Client: A phenylalanine in one of the target's loops meets several parts of my minibinder at once. The target is a phosphopantetheinyl transferase from Neorhizobium.

Target sequence: MTYAVEKTGLDVPRDWVIAATVSAARAAFSGLQALSDVEIAQGARFLRSEDGERYRAAHLLKRHLLGATTGERPQELQFDREVNGKPVLRGITPLDFNLSHSDDWVIAGVSLTGRIGVDVEAERPEPFWREIAGSFLTPAELVAARDSDFLKFWTAKEAGLKAHGAGFAIMPNGVTVAEDGDGFAMQVESMVLRCSWQGLDETHMLAVATTGDMPEIAICRNAAELTAALERISVPVSAAASG

Starting binder: MEDREELRRELMELVEEFFERFGDDLTEEEIEEIIDQMTPPYQQMMLRMFKRLMKSSFDEDDVRFFVREMRFNRH

Modelled complex:
Amino acid sequence: MTYAVEKTGLDVPRDWVIAATVSAARAAFSGLQALSDVEIAQGARFLRSEDGERYRAAHLLKRHLLGATTGERPQELQFDREVNGKPVLRGITPLDFNLSHSDDWVIAGVSLTGRIGVDVEAERPEPFWREIAGSFLTPAELVAARDSDFLKFWTAKEAGLKAHGAGFAIMPNGVTVAEDGDGFAMQVESMVLRCSWQGLDETHMLAVATTGDMPEIAICRNAAELTAALERISVPVSAAASG
Amino acid sequence: MEDREELRRELMELVEEFFERFGDDLTEEEIEEIIDQMTPPYQQMMLRMFKRLMKSSFDEDDVRFFVREMRFNRH
């Protein structure tokens, strides 16, 4: 038995998105050991306990995903910020990551091939979207969009702007989303993004935007599924070739 | 310049009103920092949006949606 696996090129995904429930993350990561003092302090500021739990779950998921991807210990990862506030992993490139959360869902994405943005949100009644549509739809989109499209537009634009790293510098209603097969395409300044939607449950939509390869999406509703996803991400691609 | 300062002040006041009722995890200084990262056209868009929300009977969860997007989704 050799340590080498006969592979031509890379057959395993290099880019990943994990969508996990808060309960799955809490069970899989049991405690706060990987969080930094800053993250612990920030999580303690929430008055509603479920907000704090979601915050801690999201940052544990982030740290374990990045640990699995890089081989670094989750608690030892350090972060900086880009000029418009997007968090980046200190000293490890090329790598981009992004976080989102809504209700019981926490999402973390990682890309070794480009920029990545993720956004998760629940469907809301049409009157809600109509009140804010002018803030995120272009004039042409306002005319053309069906009421059933608002959540898709919202999540797509948020994911794309997060991949770009614009923060509050670029208005969502100035960026066009174009459907492209089962996904969407958008351009933010010179950055061309490919995007997809993924339903998570009856009410939650995930949008993923990337300049690189489309990531594999793992949906994890319990600790076993989350642990299994992280184990698949940890598999060394080139370790078998070194024999 | 004075119009930009009035826009900023009006947005700050409206966002603080929402946070006093619904956004309980940000300080006035943190709200100010977020708003100051926005361009004036962005601030105008946000002001218009919050004013529309004030006219609506949206519930606390709808307001918290925007607070989260301002704080966590972009940072």
């Amino acid at each position: 038995m050799t340590y080498a696996v006969e592979k031509t090129g890379l057959d395993v995904p290099r880019d990943w998105v994990i969508a996990a429930t808060v309960s799955a993350a809490r069970a899989a990561f049991s405690g706060l050991q990987a969080l930094s003092d800053v993250e612990i302090a920030q999580g303690a500021r929430f008055l509603r306990s479920e907000d704090g739990e979601r915050y801690r779950a999201a940052h544990l998921l982030k740290r374990h995903l990045l640990g699995a991807t890089t081989g670094e210990r989750p608690q030892e990862l350090q972060f900086d910020r880009e000029v418009n506030g997007k968090p980046v992993l200190r000293g490890i490139t090329p790598l981009d990551f992004n976080l989102s959360h809504s209700d019981d869902w926490v999402i973390a994405g990682v890309s070794l091939t480009g920029r990545i943005g993720v956004d998760v949100e629940a469907e809301r009644p049409e009157p809600f979207w109509r009140e804010i549509a002018g803030s995120f739809l272009t004039p042409a989109e306002l005319v053309a969009a069906r009421d059933s499209d608002f959540l898709k537009f919202w999540t797509a634009k948020e994911a794309g702007l997060k991949a770009h790293g614009a923060g509050f510098a670029i208005m969502p209603n100035g960026v066009t989303v174009a459907e492209d097969g089962d996904g969407f395409a958008m351009q933010v300044e010179s950055m061309v993004l490919r995007c997809s939607w993924q339903g998570l449950d009856e009410t939650h939509m995930l949008a993923v935007a990337t300049t690189g390869d489309m990531p594999e999406i793992a949906i994890c509703r319990n600790a076993a599924e989350l642990t299994a996803a992280l184990e698949r991400i940890s598999v060394p691609v080139s370790a078998a070739a070194s024999g | 310049m004075e119009d930009r300062e009035e826009l900023r002040r009006e947005l700050m006041e409206l966002v603080e009103e929402f946070f006093e009722r619904f956004g309980d995890d940000l300080t006035e200084e943190e709200i100010e920092e977020i708003i100051d990262q926005m361009t004036p056209p962005y601030q105008q868009m946000m002001l218009r949006m919050f004013k529309r929300l004030m006219k609506s009977s949206f519930d606390e969860d709808d307001v918290r949606f925007f607070v989260r997007e301002m704080r966590f989704n972009r940072h």

Consultant: That is the target's Phe168, touched by binder Ile34, Met38, Tyr42 and Arg74. All structures and binding outcomes here are computed, not measured. Mutations always refer to the binder, the partners they touch belong to the target, and each variant is compared with the reference, the best design so far.

Client: What about P41V+R64F+R71H? Pro41 rests on the target's Met171, while Arg64 and Arg71 sit near like charges, its Arg48 and Arg45.

Consultant: This is predicted to weaken binding greatly. No reliable pose emerges, so the contacts cannot say why removing those apparent repulsions fails to pay.

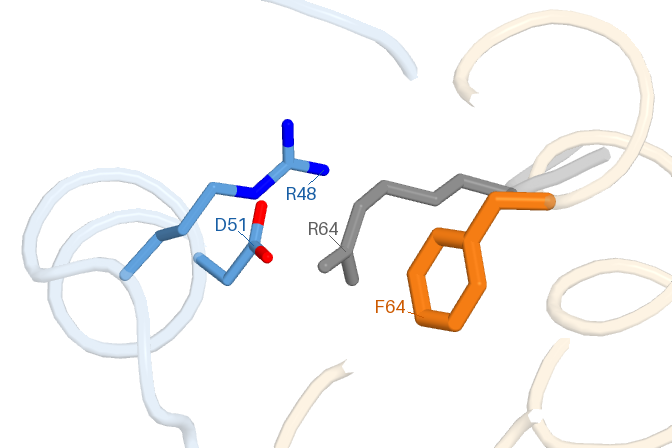
R64F beside target Arg48 and Asp51, with the old side chain gray, the new one orange and target residues blue. Only one of the repeated predictions is pictured each time, with dashes for its possible hydrogen bonds; the description keeps to bonds found in a majority of the models.

Client: And P41I+R68K+H75Y? Pro41 touches Met171, Arg68 has no stable partner, and His75 grazes Arg81 and Pro87.

Consultant: Weaker binding is predicted, again without a trustworthy pose. Both variants put a beta-branched residue at helical position 41, which may suit it poorly, but neither isolates that mutation.

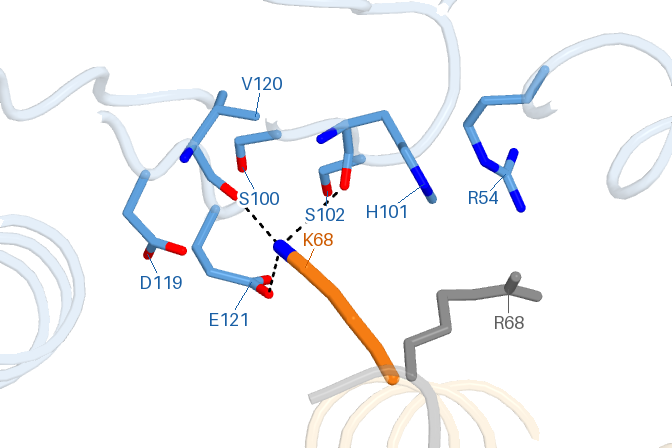
R68K near target His101, Asp119 and Glu121.

Client: Consider E30F+Y42W+L53F+F58R. Glu30 forms a salt bridge with Arg45, Tyr42 lies against Phe168, Ile170, Met171 and Pro172, Leu53 has no lasting contact, and Phe58 meets Phe128 and Glu131.

Consultant: The prediction is much weaker binding, with no dependable placement. Phenylalanine cannot keep the salt bridge, and tryptophan may crowd the space tyrosine fills, though the cause is unresolved.

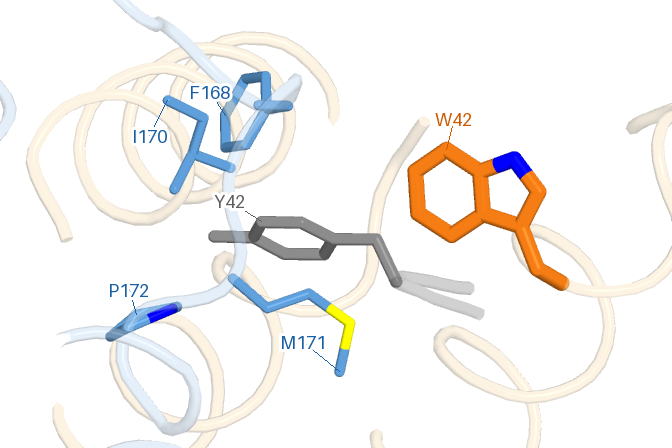
Y42W, laid onto the earlier design's pose, with target Phe168, Ile170, Met171 and Pro172.

Client: What of E30L+I34R+L53Q+E69D? Glu30 pairs with Arg45, Ile34 touches Phe168, and Leu53 has no regular partner. Glu69 lies on Trp154 near the acidic Asp119, Glu121 and Glu158.

Consultant: It is predicted to weaken binding sharply, and the pose is uncertain. Plausibly, losing the salt bridge and putting a charge in a hydrophobic contact both cost something.

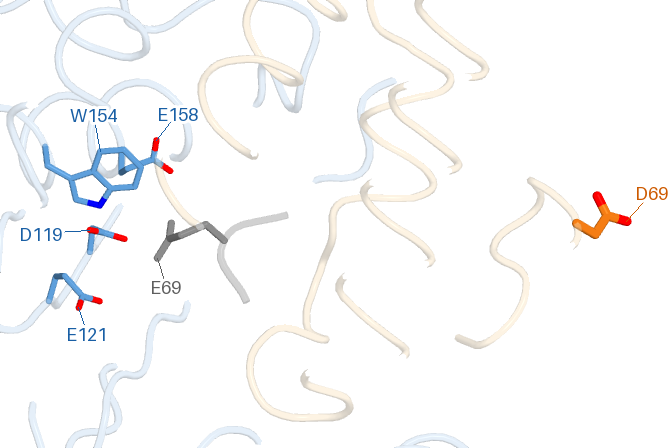
E69D, laid onto the earlier design's pose, among target Asp119, Glu121, Trp154 and Glu158.

Client: How about F58M+F65L+R71E+H75D? Phe58 touches Phe128 and Glu131, and Phe65 nestles among Glu121, Arg124, Phe128, Trp129 and Trp154. Arg71 is near Arg45, and His75 brushes Arg81 and Pro87.

Consultant: Predicted binding falls steeply, leaving no credible pose. Leucine may underfill the aromatic pocket around position 65, but the other mutations could contribute.

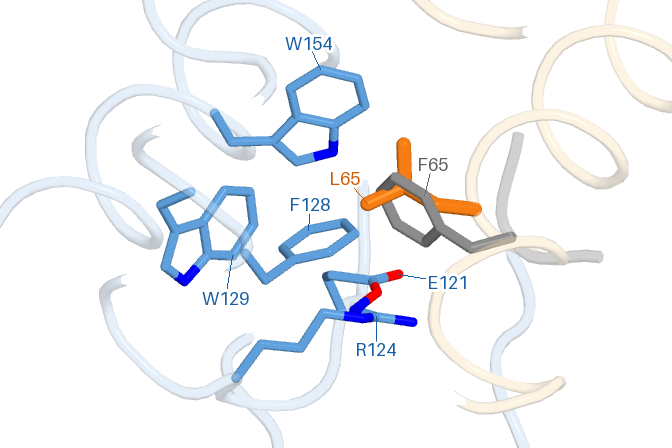
F65L with target Glu121, Arg124, Phe128, Trp129 and Trp154.

Client: Take F22N+P41E+M49D+R74W. Phe22 has no steady partner, Pro41 touches Met171, Met49 touches Ile132, and Arg74 lies on Phe168.

Consultant: These are predicted to strengthen binding, and the variant becomes the reference. Trp74 hydrogen-bonds to the backbone of Asn84 and spreads over Gly85, Lys86, Pro87, Lys162, Gly165 and Gly167. Glycines leave backbone accessible, which probably suits a broad, flat ring. Asp49 keeps the Ile132 contact and adds a hydrogen bond to Ser135, while Asn22 and Glu41 only skim the target. Binder Leu53 also settles against Phe128 and Ile132. The credit belongs to the set.

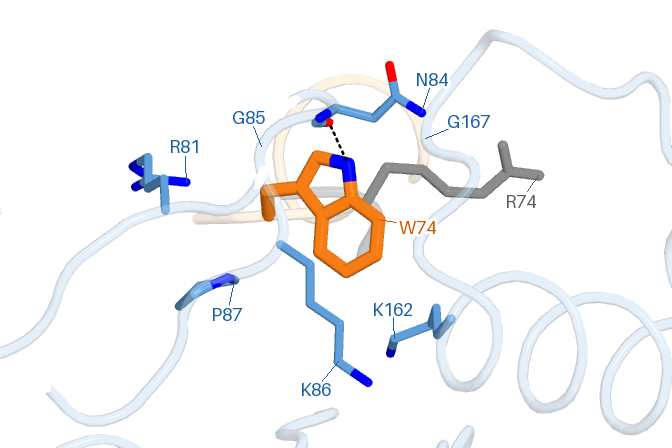
R74W with target Asn84, Gly85, Lys86, Pro87, Lys162 and Gly167.

Client: What does D3T+F66Y+H75D do? Asp3 has no stable contact, Phe66 touches Ile132, and the backbone of His75 now hydrogen-bonds to His59.

Consultant: Stronger binding is predicted, so this is the new reference. Asp75 forms a salt bridge with Arg81 and a backbone hydrogen bond to His101. Tyr66 reaches Trp154 as well as Ile132, and Thr3 stays uninvolved. Charge pairing and wider aromatic packing are likely reasons. H75D also appears in the unfavorable variant with F65L, so its companions evidently matter.

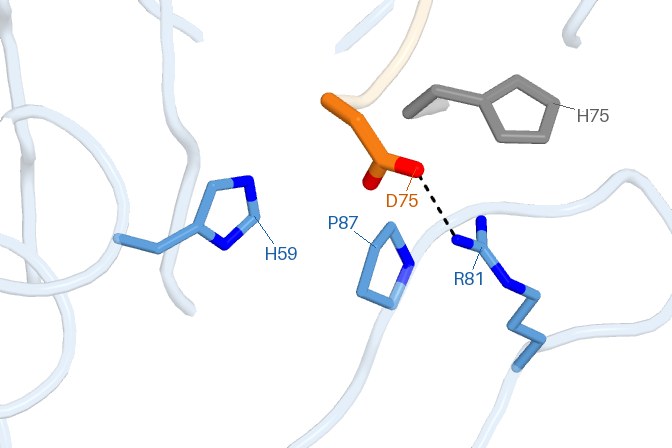
H75D near target His59, Arg81 and Pro87.

Client: And D25N+R48Y+D62A+D75G? Asp25 lies against Arg45 and Phe46, with a backbone hydrogen bond to the former, and binder Arg48 grazes Ser135. Asp62 pairs with Arg124 and touches Phe128, while Asp75 holds Arg81 and His101.

Consultant: This combination is predicted to weaken binding. Both salt bridges vanish, Asn25 and Gly75 manage only backbone hydrogen bonds, and Tyr48 has no steady partner. Binder Phe58 loses its packing too. Stripping acids from beside target arginines probably contributes.

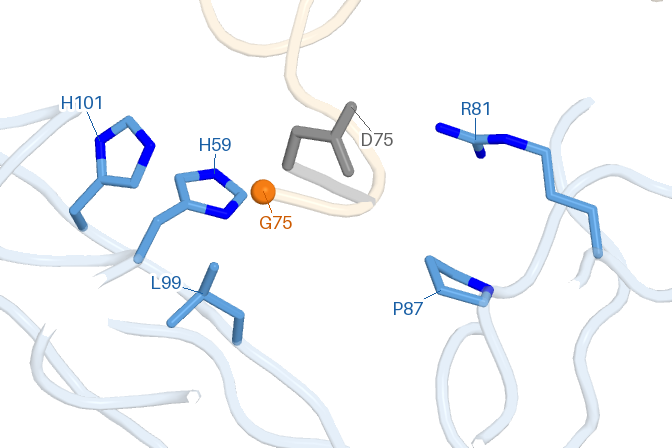
D75G with target His59, Arg81 and His101.

Client: Next is D25S+M38A+R48L+F72Y. Asp25 meets Arg45 and Phe46, Met38 touches Phe168, binder Arg48 skims Ser135, and Phe72 sits against Phe46 and His101.

Consultant: A large loss of binding is predicted. Ser25 keeps just the backbone bond, Leu48 makes no lasting contact, and Tyr72 retains only Phe46. Ala38 still reaches Phe168, but with less surface to offer. Thinner packing may contribute, though these modest changes hardly explain so large a drop.

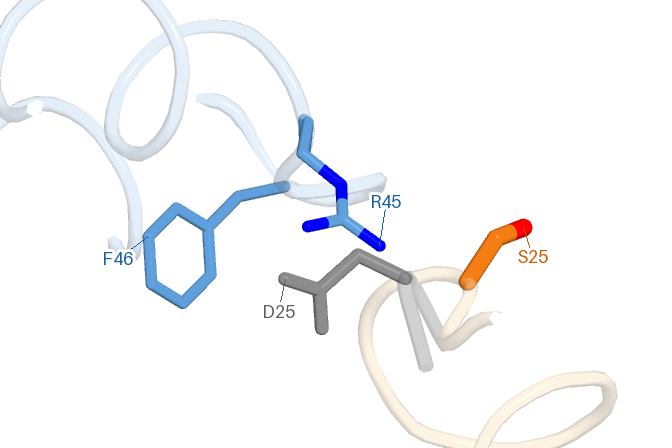
D25S beside target Arg45 and Phe46.

Client: What about D24S+D49S+W74Y? Asp24 has no stable partner here, Asp49 engages Ile132 and Ser135, and Trp74 covers the glycine-rich patch while bonding to Asn84.

Consultant: Binding is predicted to weaken greatly. Tyr74 keeps only Gly85, Ser49 scarcely reaches Ser135, and Ser24 brushes Leu47. Tyrosine apparently cannot match the indole's breadth or hydrogen bond, although the loss at position 49 may matter too.

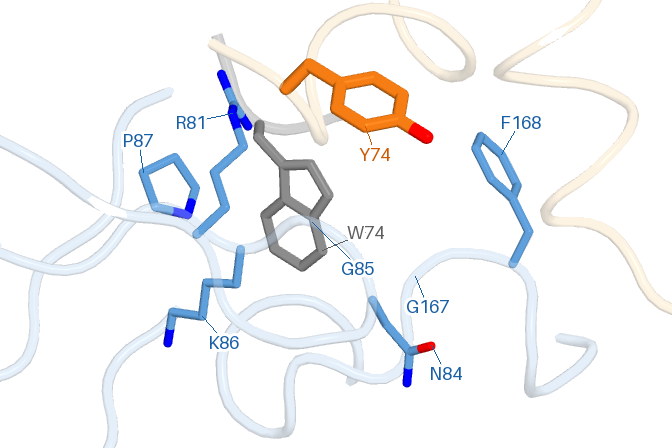
W74Y with target Asn84, Gly85, Lys86, Pro87 and Gly167.

Client: And Q37M+F65E+R68S? Gln37 touches Phe168, Phe65 fills the aromatic pocket, and Arg68 grazes Asp51.

Consultant: The predicted effect is weaker binding. Glu65 gains a salt bridge with Arg124 but gives up the pocket, Met37 adds Asn84, and Ser68 has no steady contact. The binder shifts, and its Asp25 and Glu30 lose their bonds to Arg45. A charge pair seems a poor trade for a buried ring.

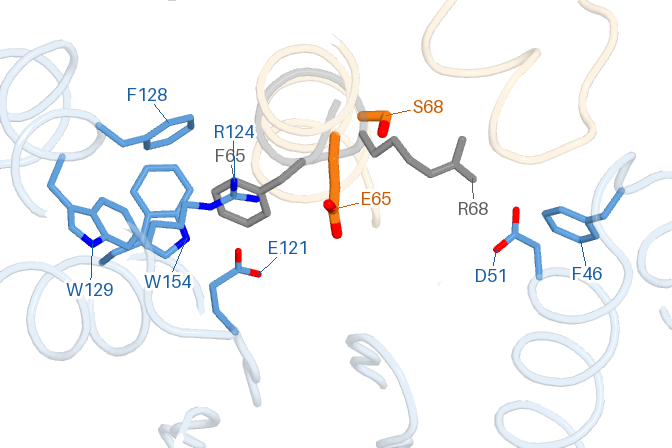
F65E and R68S with target Asp51, Arg124, Phe128, Trp129 and Trp154.

Client: Consider F58M+R64Y+M70I+N73K. Phe58 touches Pro127, Phe128 and Glu131. Arg64 pairs with Asp51 but lies against the target's Arg48. Met70 rests on Phe168, and Asn73 skims Glu158, Lys162, Gly167 and Phe168.

Consultant: This variant is predicted to strengthen binding and takes over as the reference. Lys73 forms a salt bridge with Glu158 and lies along Gly167 and Phe168. Met58 keeps Pro127 and Phe128, while Tyr64 and Ile70 make only glancing contact. The new charge pair and relief of the arginine repulsion may outweigh the lost Asp51 bridge, but neither is isolated.

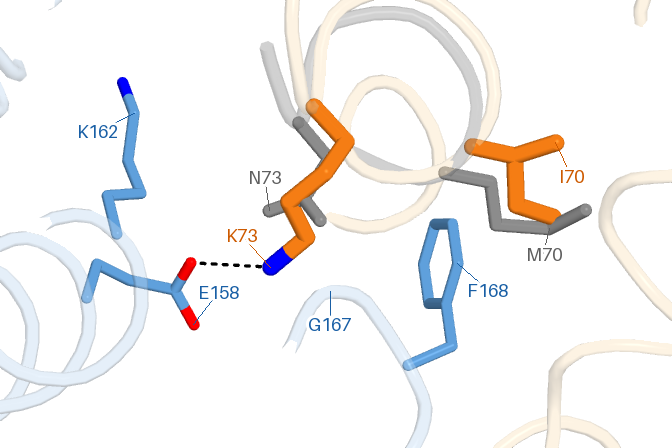
N73K and M70I with target Glu158, Lys162, Gly167 and Phe168.

Client: How does I34V+S56N+M58R+D61E fare? Ile34 touches Phe168, Ser56 touches Glu131, Met58 lies on Pro127 and Phe128, and Asp61 grazes Arg124.

Consultant: Predicted binding is essentially unchanged, so the reference stands. Val34 keeps Phe168, Asn56 hydrogen-bonds to Glu131, and Glu61 pairs with the target's Arg48 and bonds through its backbone to Arg124. Arg58 loses its packing. The gains and losses may cancel.

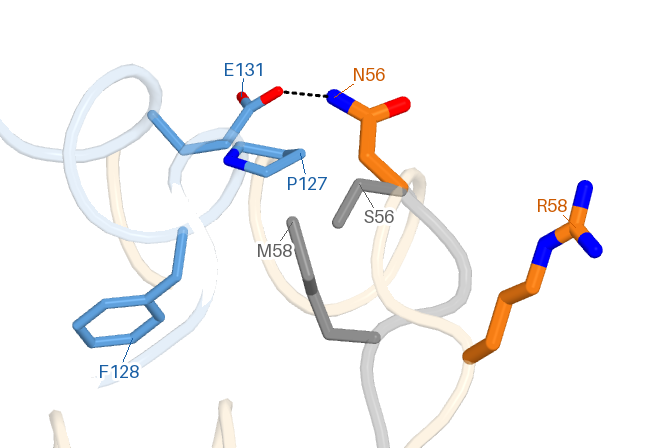
S56N and M58R near target Pro127, Phe128 and Glu131.

Client: What of D61E+E69M+F72Y? Asp61 brushes Arg124, Glu69 touches Trp154 amid the acidic cluster, and Phe72 meets Phe46 and His101.

Consultant: It is predicted to leave binding about the same, and is not carried forward. Glu61 again pairs with the target's Arg48, Met69 keeps Trp154 without the repulsion, and Tyr72 keeps both partners. Binder Ser56 loses Glu131, but the contacts don't really explain why better charge matching brings no gain.

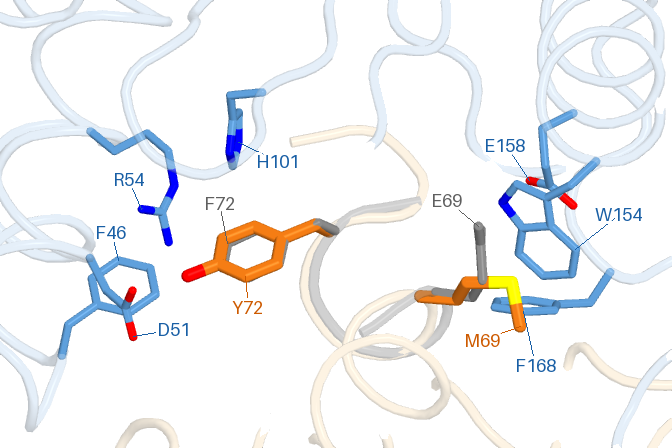
E69M and F72Y with target Phe46, His101, Trp154 and Glu158.

Client: And E41L+Y64S+I70V+F72Y? Glu41, Tyr64 and Ile70 lightly touch Met171, Asp51 and Phe168 respectively, and Phe72 meets Phe46 and His101.

Consultant: These mutations are predicted to weaken binding. Leu41 and Ser64 lose their light contacts, while Val70 and Tyr72 keep their partners. Elsewhere, binder Tyr42 and Met45 lose Pro172, and Asn22 loses a backbone bond to the target's Arg48. Peripheral residues may help seat their neighbors.

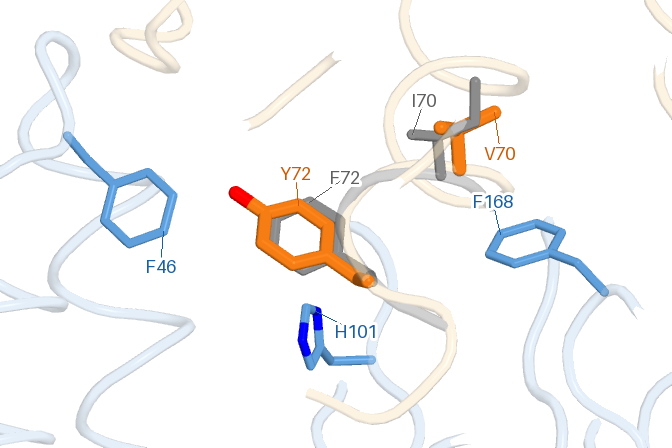
F72Y and I70V with target Phe46, His101 and Phe168.

Client: Which design is best overall?

Consultant: The one combining F22N+P41E+M49D+R74W, D3T+F66Y+H75D and F58M+R64Y+M70I+N73K. It is predicted to bind far more strongly than the start, with a confidently modelled interface.

Final binder: METREELRRELMELVEEFFERNGDDLTEEEIEEIIDQMTPEYQQMMLRDFKRLMKSSMDEDDVYFYVREIRFKWD

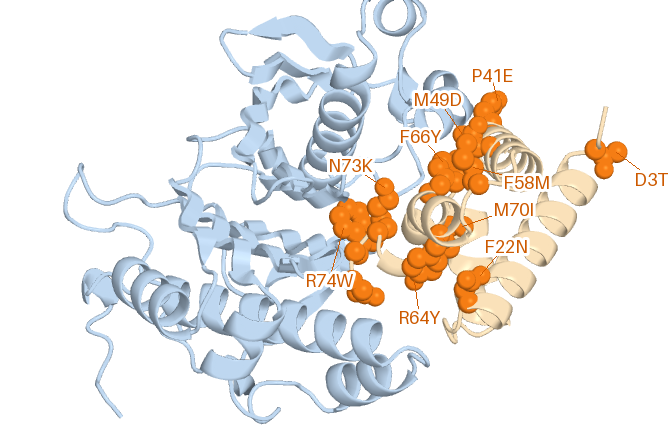
The whole final complex, with the target pale blue, the binder pale orange and side chains that differ from the start as orange spheres.

Client: So what does this target want from a binder?

Consultant: The predictions favor aromatic anchors: binder Trp74 across the glycine-rich patch, Phe65 and Tyr66 against the target's Phe128 and Trp154, and Tyr42 along its Phe168 to Pro172 stretch. Nonpolar side chains at binder positions 34 and 38 cover Phe168, and Leu53 covers Phe128 and Ile132.

Around these, they favor complementary charges: binder Glu30, Asp62 and Asp75 facing the target's Arg45, Arg124 and Arg81, and Lys73 facing its Glu158. Binder Asp25 against Arg45 and Asp49 bonded to Ser135 add polar support.

They disfavor shrinking the rings at 65 and 74 or removing those acids, and extra salt bridges at the rim bring no assured gain. Since every variant combines mutations, each single-position preference remains an inference.